# Sequence changes in an 83-residue minibinder against a methyltransferase DNA binding domain

Target, a Methylated-DNA-[protein]-cysteine S-methyltransferase DNA binding domain-containing protein from Gammaproteobacteria: MTTPEQNRERIWQVVYRIPEGKVASYGQVAQQAGIPNAARLVGNTLRNLPAGTSLPWHRVVNSQGKISHPLNAPSHKEQKQRLVSEGVIFNKEKIPRSHFFW

Starting binder: MSERDELEFDLEIYFDELEELAPRAIEEFPDNPEFRRRFERLQRARAAWRSGRLSLREKRALIAELEDFYAAFMRAAARAARQ

The predicted pose of the binder on its target:
Amino acid sequence: MTTPEQNRERIWQVVYRIPEGKVASYGQVAQQAGIPNAARLVGNTLRNLPAGTSLPWHRVVNSQGKISHPLNAPSHKEQKQRLVSEGVIFNKEKIPRSHFFW
Amino acid sequence: MSERDELEFDLEIYFDELEELAPRAIEEFPDNPEFRRRFERLQRARAAWRSGRLSLREKRALIAELEDFYAAFMRAAARAARQ
């Protein structure tokens, strides 16, 4: 019933709803998109965004509040910097539940 | 993003989801011992991954094992929903 393109569009719409200074997990995004048990689909979708996108992919983290990009990867540094600029607090590399939108 | 970084990202996501789904699979389908056995094997493989001991080829194989687990769970869930 749902196509891969429909799933990507649902995921995009959900991610756009995450406000500045808040985060959500890959699993929460999947649930909000109506695609339960599909956190990995969300991760793959956000890893393959078109160039020049304004989608706030940096606001999506794992269920433990940690950035999923490898610590030494440029994407990790970029994501952390963008979240910090939005007022997100990291405690020992974890974002507290108070910053989660859902 | 390098292939190495992509595999690390995917493994992080996939193992995070495994920690959420595997206990549910074991509890929801107790007559299928493969969910527990696969979860235990994947937990050992997670430890090898985190210690830095896996090659790129081994990481790709681990992704395939995780996908097999998710596919088995989704098939079991779909079958149960038809009842």

Every structure and every outcome described here is computed; none has been measured in an experiment.

The site on the target combines helix residues (Y26, A39, R40, G43, N44, L46, R47, P74) with loop residues (N37, N62, S63, S68, H69, P70 and neighbors). It offers two positive charges, R40 and R47, an aromatic ring at Y26, and a polar rim around N62 and S63. The binder covers it mainly with helix 1, which holds all its contact residues from D5 to R24. F9 lies over Y26, G43, R47, S68 and H69, with E6 and D10 facing R47. Further along, E12 and D16 meet the polar rim and E17 reaches R40. Helix 3 adds E67 and Y70, both at R40. The starting binder is the first running best.

1. D10N/L21V/F73L changes two helix 1 residues and one in helix 3. In the starting binder, D10 forms a salt bridge with R47, L21 packs against N37, and F73 only grazes N37. The design is predicted to bind worse, so the starting binder remains the running best. N10 and V21 keep only marginal contact with R47 and N37, and L73 has none. Loss of the negative charge facing R47 is a likely contributor, though the three replacements are not separated.

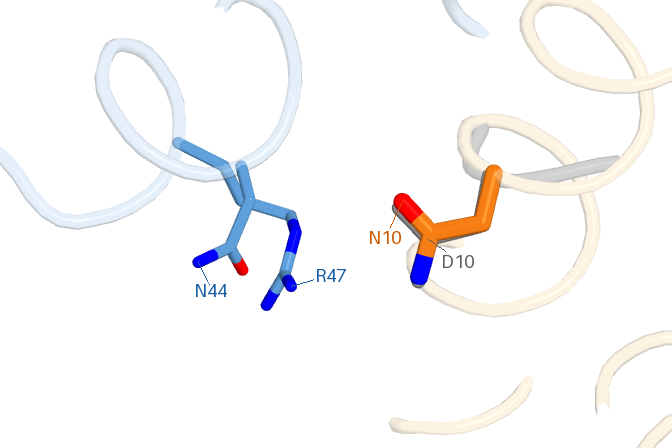
Close-up of D10N, with the old side chain in gray, the new one in orange and target residues N44 and R47 in blue. Only one of the repeated predictions is pictured each time, with dashes for its possible hydrogen bonds; only those that persist from model to model count as bonds in the text.

2. R75E reverses a charge in helix 3, at a position where the arginine has no lasting contact with the target. The replacement is predicted to be harmless: the design scores level with the running best, which is retained. E75 does not touch the target either, which probably explains why even a reversed charge matters so little.

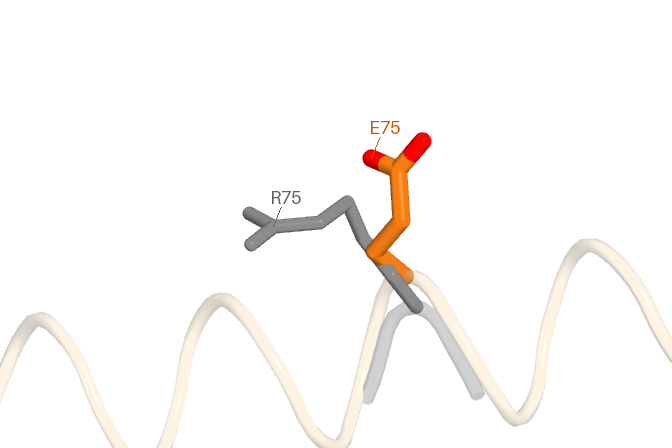
Close-up of R75E, with no target residue close enough to be drawn.

3. F9W/E12L/E20Y alters three helix 1 positions. F9 covers Y26, G43, R47, S68 and H69; E12 hydrogen-bonds to N62 and packs on S68; E20 lightly touches S63. This design scores far below the running best, which does not change. The prediction settles on no reliable placement for the binder, so no new contacts can be read. One plausible factor is that L12 cannot replace the hydrogen bond of E12 at a polar spot, but the larger ring at position 9 may matter as much.

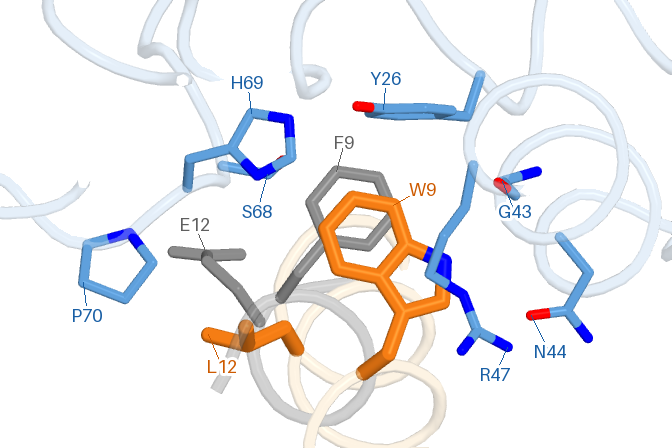
Close-up of F9W and E12L, with target residues Y26, G43, N44, R47, S68, H69 and P70.

4. E6G/F9M/R24A trims three side chains in helix 1. E6 packs on R47 and forms a salt bridge with it, F9 makes its broad contact, and R24 hydrogen-bonds to N37. The combination is predicted to bind far worse and is not carried forward. G6 hardly reaches R47, M9 keeps Y26, S68 and H69 but loses G43 and R47, and A24 contacts nothing. E12 gains contacts with N62 and S68, which evidently do not compensate. The simplest inference is that too much side chain has been removed at once.

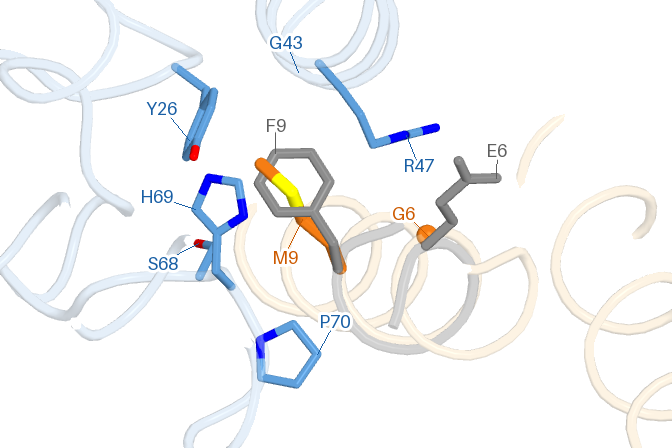
Close-up of F9M and E6G, with target residues Y26, G43, R47, S68, H69 and P70.

5. M1H/D10Q/D16Q changes the first loop residue and two helix 1 acids. M1 packs on R47 and H69, D10 forms its salt bridge with R47, and D16 packs on N62 and S63 while hydrogen-bonding to S63 through both its side chain and its backbone. The design scores below the starting binder, which stays the running best. H1 leaves its old partners, Q10 hydrogen-bonds to N44 and R47, and Q16 loses the bond to the S63 backbone. Neutral glutamine can still hydrogen-bond, but it cannot supply the charge that R47 appears to favor.

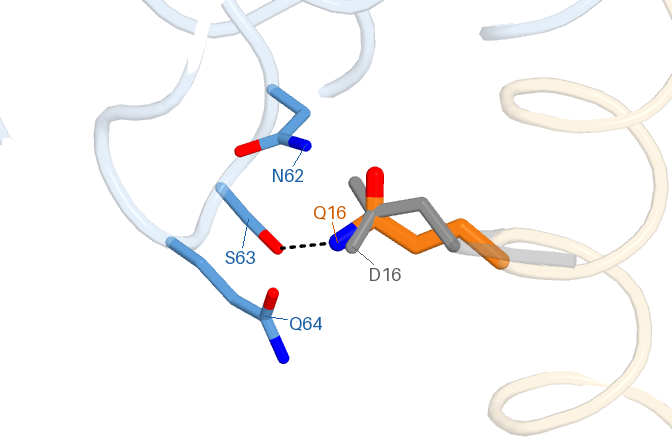
Close-up of D16Q, with target residues N62, S63 and Q64.

6. E6Y/F9M/L21I again works along helix 1, where E6 pairs with R47, F9 spans the center of the site and L21 packs on N37. It is predicted to bind far worse, and the running best is unchanged. Y6 still packs on R47 without the salt bridge, I21 still packs on N37, and M9 retains only S68 and H69. The clearest loss is at position 9, where a flexible, non-aromatic side chain probably covers the surface less well than a ring. The other two replacements may also contribute.

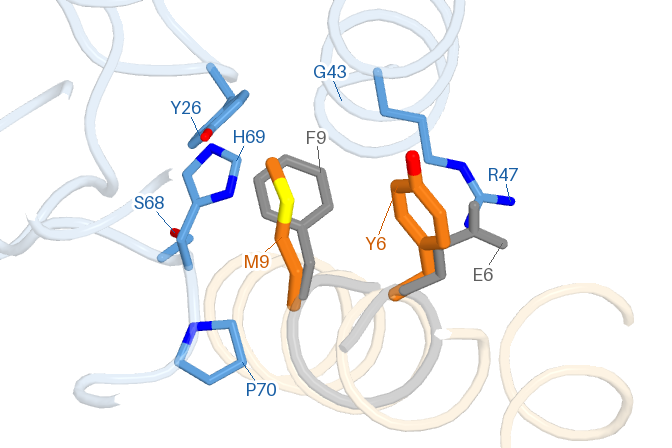
Close-up of F9M and E6Y, with target residues Y26, G43, R47, S68, H69 and P70.

7. E6H/F9W/Y70L joins two helix 1 replacements to one in helix 3. E6 and F9 have the roles already described, and Y70 packs on R40. The result scores far below the running best, and the starting binder is kept. No dependable placement emerges, so the contacts cannot say which replacement is responsible. The bulk of tryptophan at position 9 is one candidate among three.

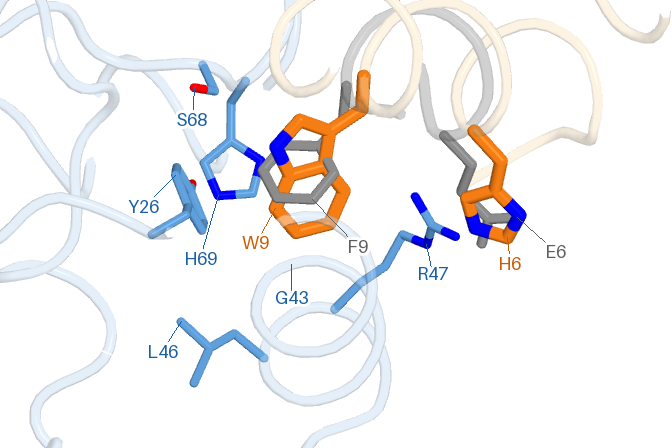
Close-up of F9W and E6H, with target residues Y26, G43, L46, R47, S68 and H69.

8. E67D shortens an acid in helix 3 that forms a salt bridge with R40. The replacement is predicted to be harmless, with a score about equal to the running best, which is not replaced. D67 comes only marginally close to R40, and I13 and Y14 lose their contacts with R40 and N44. Since the score holds, these contacts seem to contribute little to the prediction.

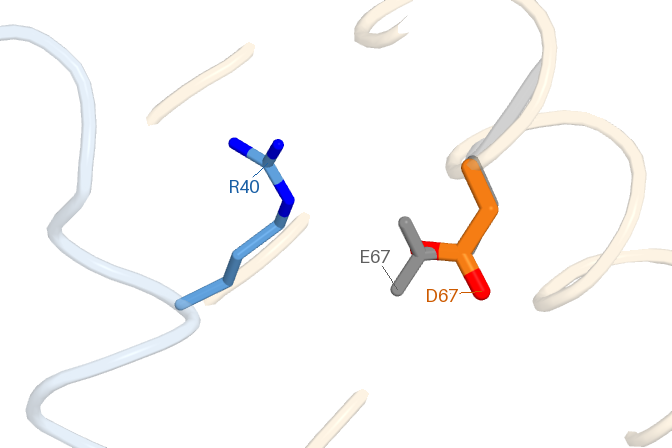
Close-up of E67D, with target residue R40.

9. D16E lengthens a helix 1 acid by one carbon while keeping its charge. D16 packs on N62 and S63 and hydrogen-bonds to both the side chain and backbone of S63. On its own, this replacement is predicted to be strongly harmful, and the starting binder stands. E16 keeps all of those listed contacts; the only recorded loss is the packing of E12 on S68. The contacts therefore do not explain the size of the effect, although the extra length may fit poorly here.

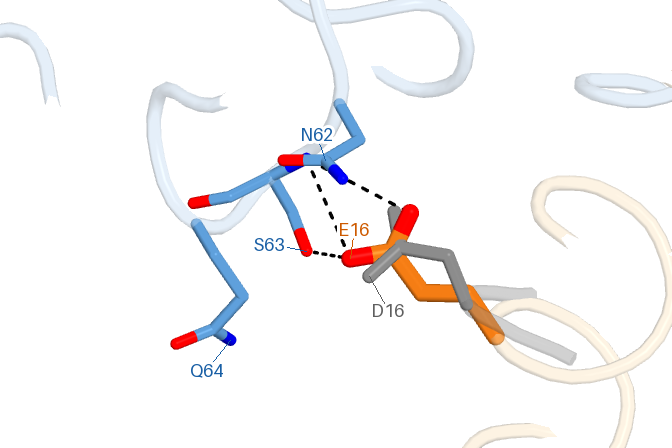
Close-up of D16E, with target residues N62, S63 and Q64.

10. E6V/F9Y/E67D combines two helix 1 replacements with the helix 3 change from design 8. E6 and E67 hold salt bridges with R47 and R40, and F9 makes the central contact. The design is predicted to bind better and becomes the running best, carrying V6, Y9 and D67 forward. V6 still packs on R47, D67 keeps a salt bridge with R40, and Y9 retains every contact of F9 while its side chain adds a hydrogen bond to the G43 backbone. That added polar contact is a reasonable explanation, but E6V and F9Y are not tested apart.

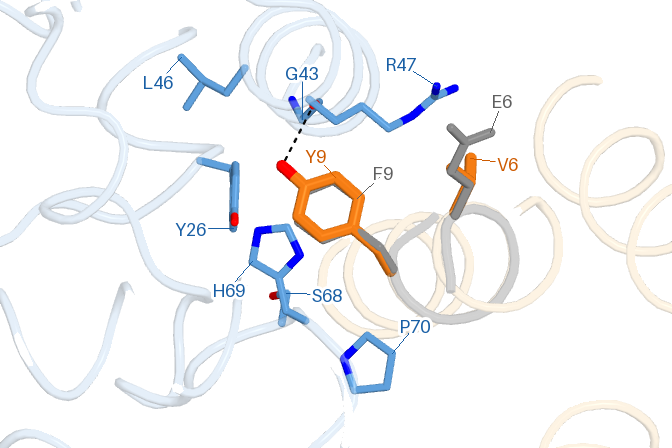
Close-up of F9Y and E6V, with target residues Y26, G43, L46, R47, S68, H69 and P70.

11. M1L/I13V/E17L is built on the new running best. There, M1 packs on H69, I13 packs on Y26, A39 and S68, and E17 forms a salt bridge with R40 and hydrogen-bonds to the backbone of A38 and A39. The design scores far below the running best, which is retained. The predicted placement is no longer reliable. Leucine at position 17 can neither pair with R40 nor make those hydrogen bonds, a likely but unisolated cause.

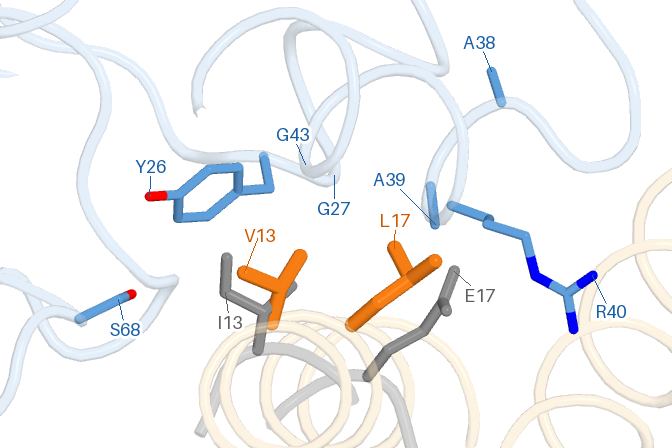
Close-up of I13V and E17L, with target residues Y26, G27, A38, A39, R40, G43 and S68.

12. Y9W/I13M/D67W enlarges or reshapes three contact residues: Y9 at the center, I13 on Y26, A39 and S68, and D67 in its salt bridge with R40. It is predicted to bind far worse, leaving the running best in place. Again no trustworthy placement results. W67 removes a negative charge facing R40 and W9 adds bulk at the center; either could contribute, and the design cannot distinguish them.

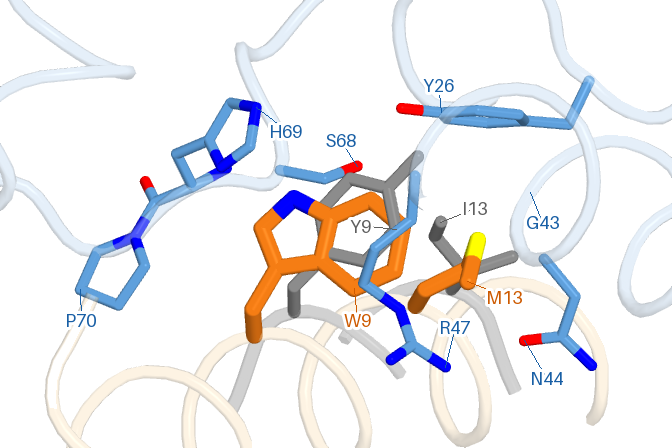
Close-up of Y9W and I13M, with target residues Y26, G43, N44, R47, S68, H69 and P70.

13. A61R places a long, charged side chain in helix 3, where alanine has no stable contact with the target. It scores about level with the running best and is not adopted. R61 finds no lasting partner, so the likely reading is that this position lies outside the working interface.

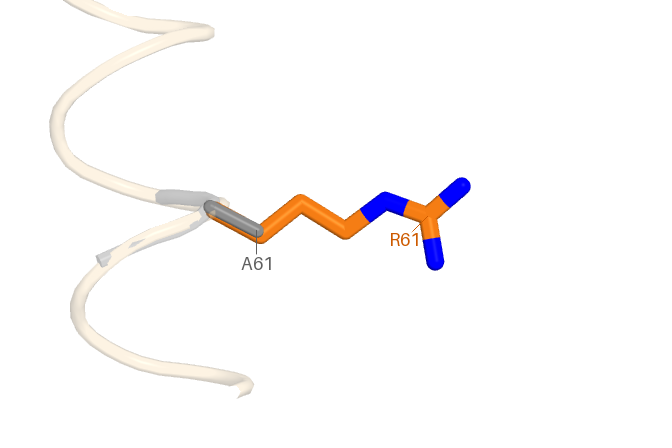
Close-up of A61R, with no target residue close enough to be drawn.

14. Y70H replaces one ring with a smaller, more polar one in helix 3, where Y70 packs on R40. This single replacement is predicted to be helpful, and H70 joins the running best. H70 still packs on R40, and its side chain adds a hydrogen bond to the N37 backbone. Y14 also bonds to N44, and the backbone of L66 to R40, while E17 loses its bond to the A38 backbone. The new polar contact at N37 probably accounts for part of the gain.

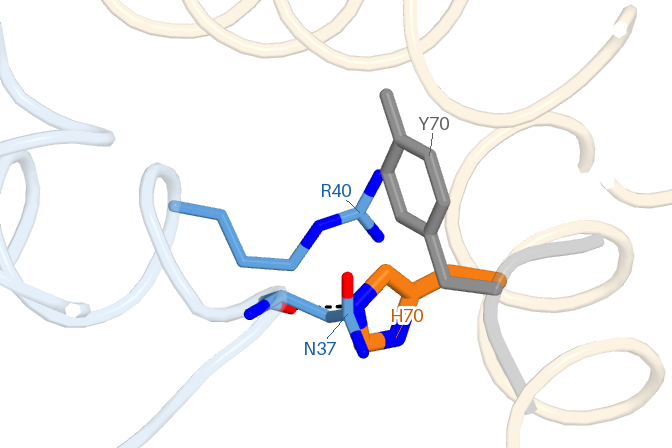
Close-up of Y70H, with target residues N37 and R40.

15. Y9Q/E12H/E17Y replaces three helix 1 contact residues. Y9 holds the center, E12 packs on and hydrogen-bonds to N62 and S68, and E17 engages R40 and A39. The design scores far below the running best, which is unchanged. The binder moves to a different placement: Q9 skims K94, H12 has no lasting contact and Y17 packs on I89. Losing the ring at 9 and the acids at 12 and 17 together plausibly removes what holds the original placement.

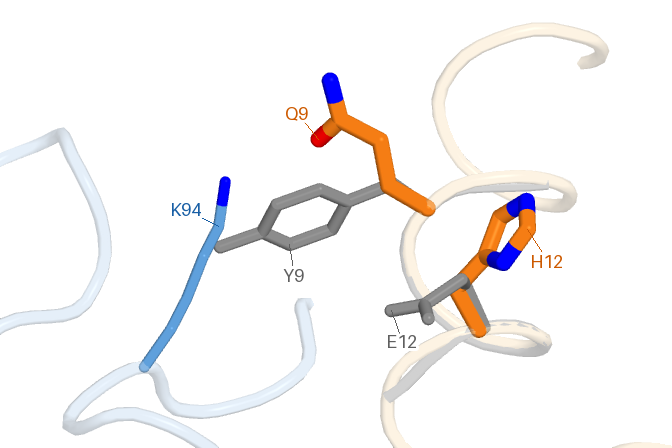
Close-up of Y9Q and E12H, with the old binder laid onto the new pose and target residue K94.

16. D10W tests position 10 alone, replacing the aspartate that pairs with R47. It is predicted to be strongly harmful, and the running best is retained. W10 makes only slight contact with N44 and R47, while E12 loses its contacts with N62 and its hydrogen bond to S68. A bulky, uncharged side chain is probably a poor substitute for a compact acid beside an arginine.

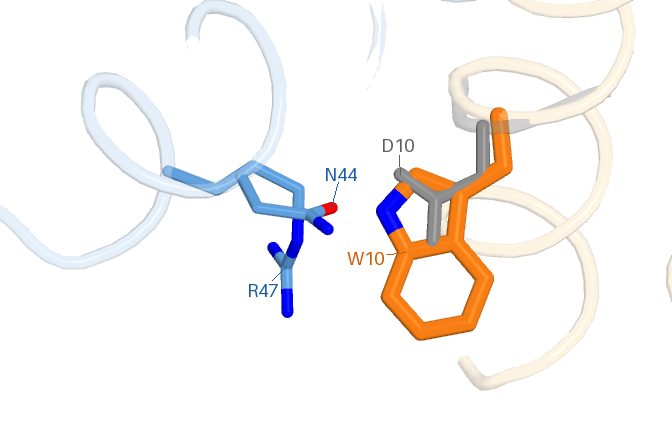
Close-up of D10W, with target residues N44 and R47.

The overall best is design 14, which carries E6V/F9Y/E67D/Y70H and is predicted to bind far better than the starting binder.

Final binder: MSERDVLEYDLEIYFDELEELAPRAIEEFPDNPEFRRRFERLQRARAAWRSGRLSLREKRALIAELDDFHAAFMRAAARAARQ

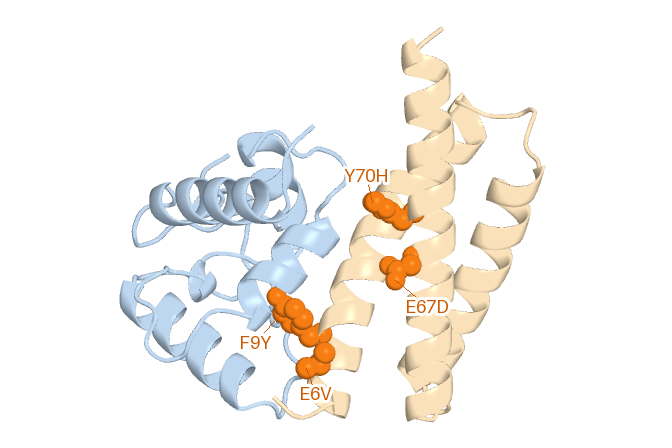
The whole final complex, with the target in pale blue, the binder in pale orange and the side chains that differ from the start as orange spheres.

The predictions favor a binder whose first helix carries most of the interface. Position 9 calls for an aromatic ring of moderate size: tyrosine appears in the better designs, while tryptophan, methionine and glutamine appear only in much weaker ones, always alongside other changes. Position 10 favors aspartate facing R47; tryptophan alone is strongly unfavorable, and asparagine and glutamine occur in weaker combinations. Position 16 favors aspartate specifically, since even glutamate scores far lower. Glutamates at 12 and 17 suit N62, S68 and R40, though their replacements were never tested alone. Position 6 accepts valine packed on R47, at least beside Y9. In helix 3, position 67 takes either acid, and histidine at 70 is preferred over tyrosine. Positions 61 and 75 tolerate a change of charge but offer little to gain. What to avoid, on these predictions, is bulk at position 10, extra length at 16, and the simultaneous replacement of several central contacts.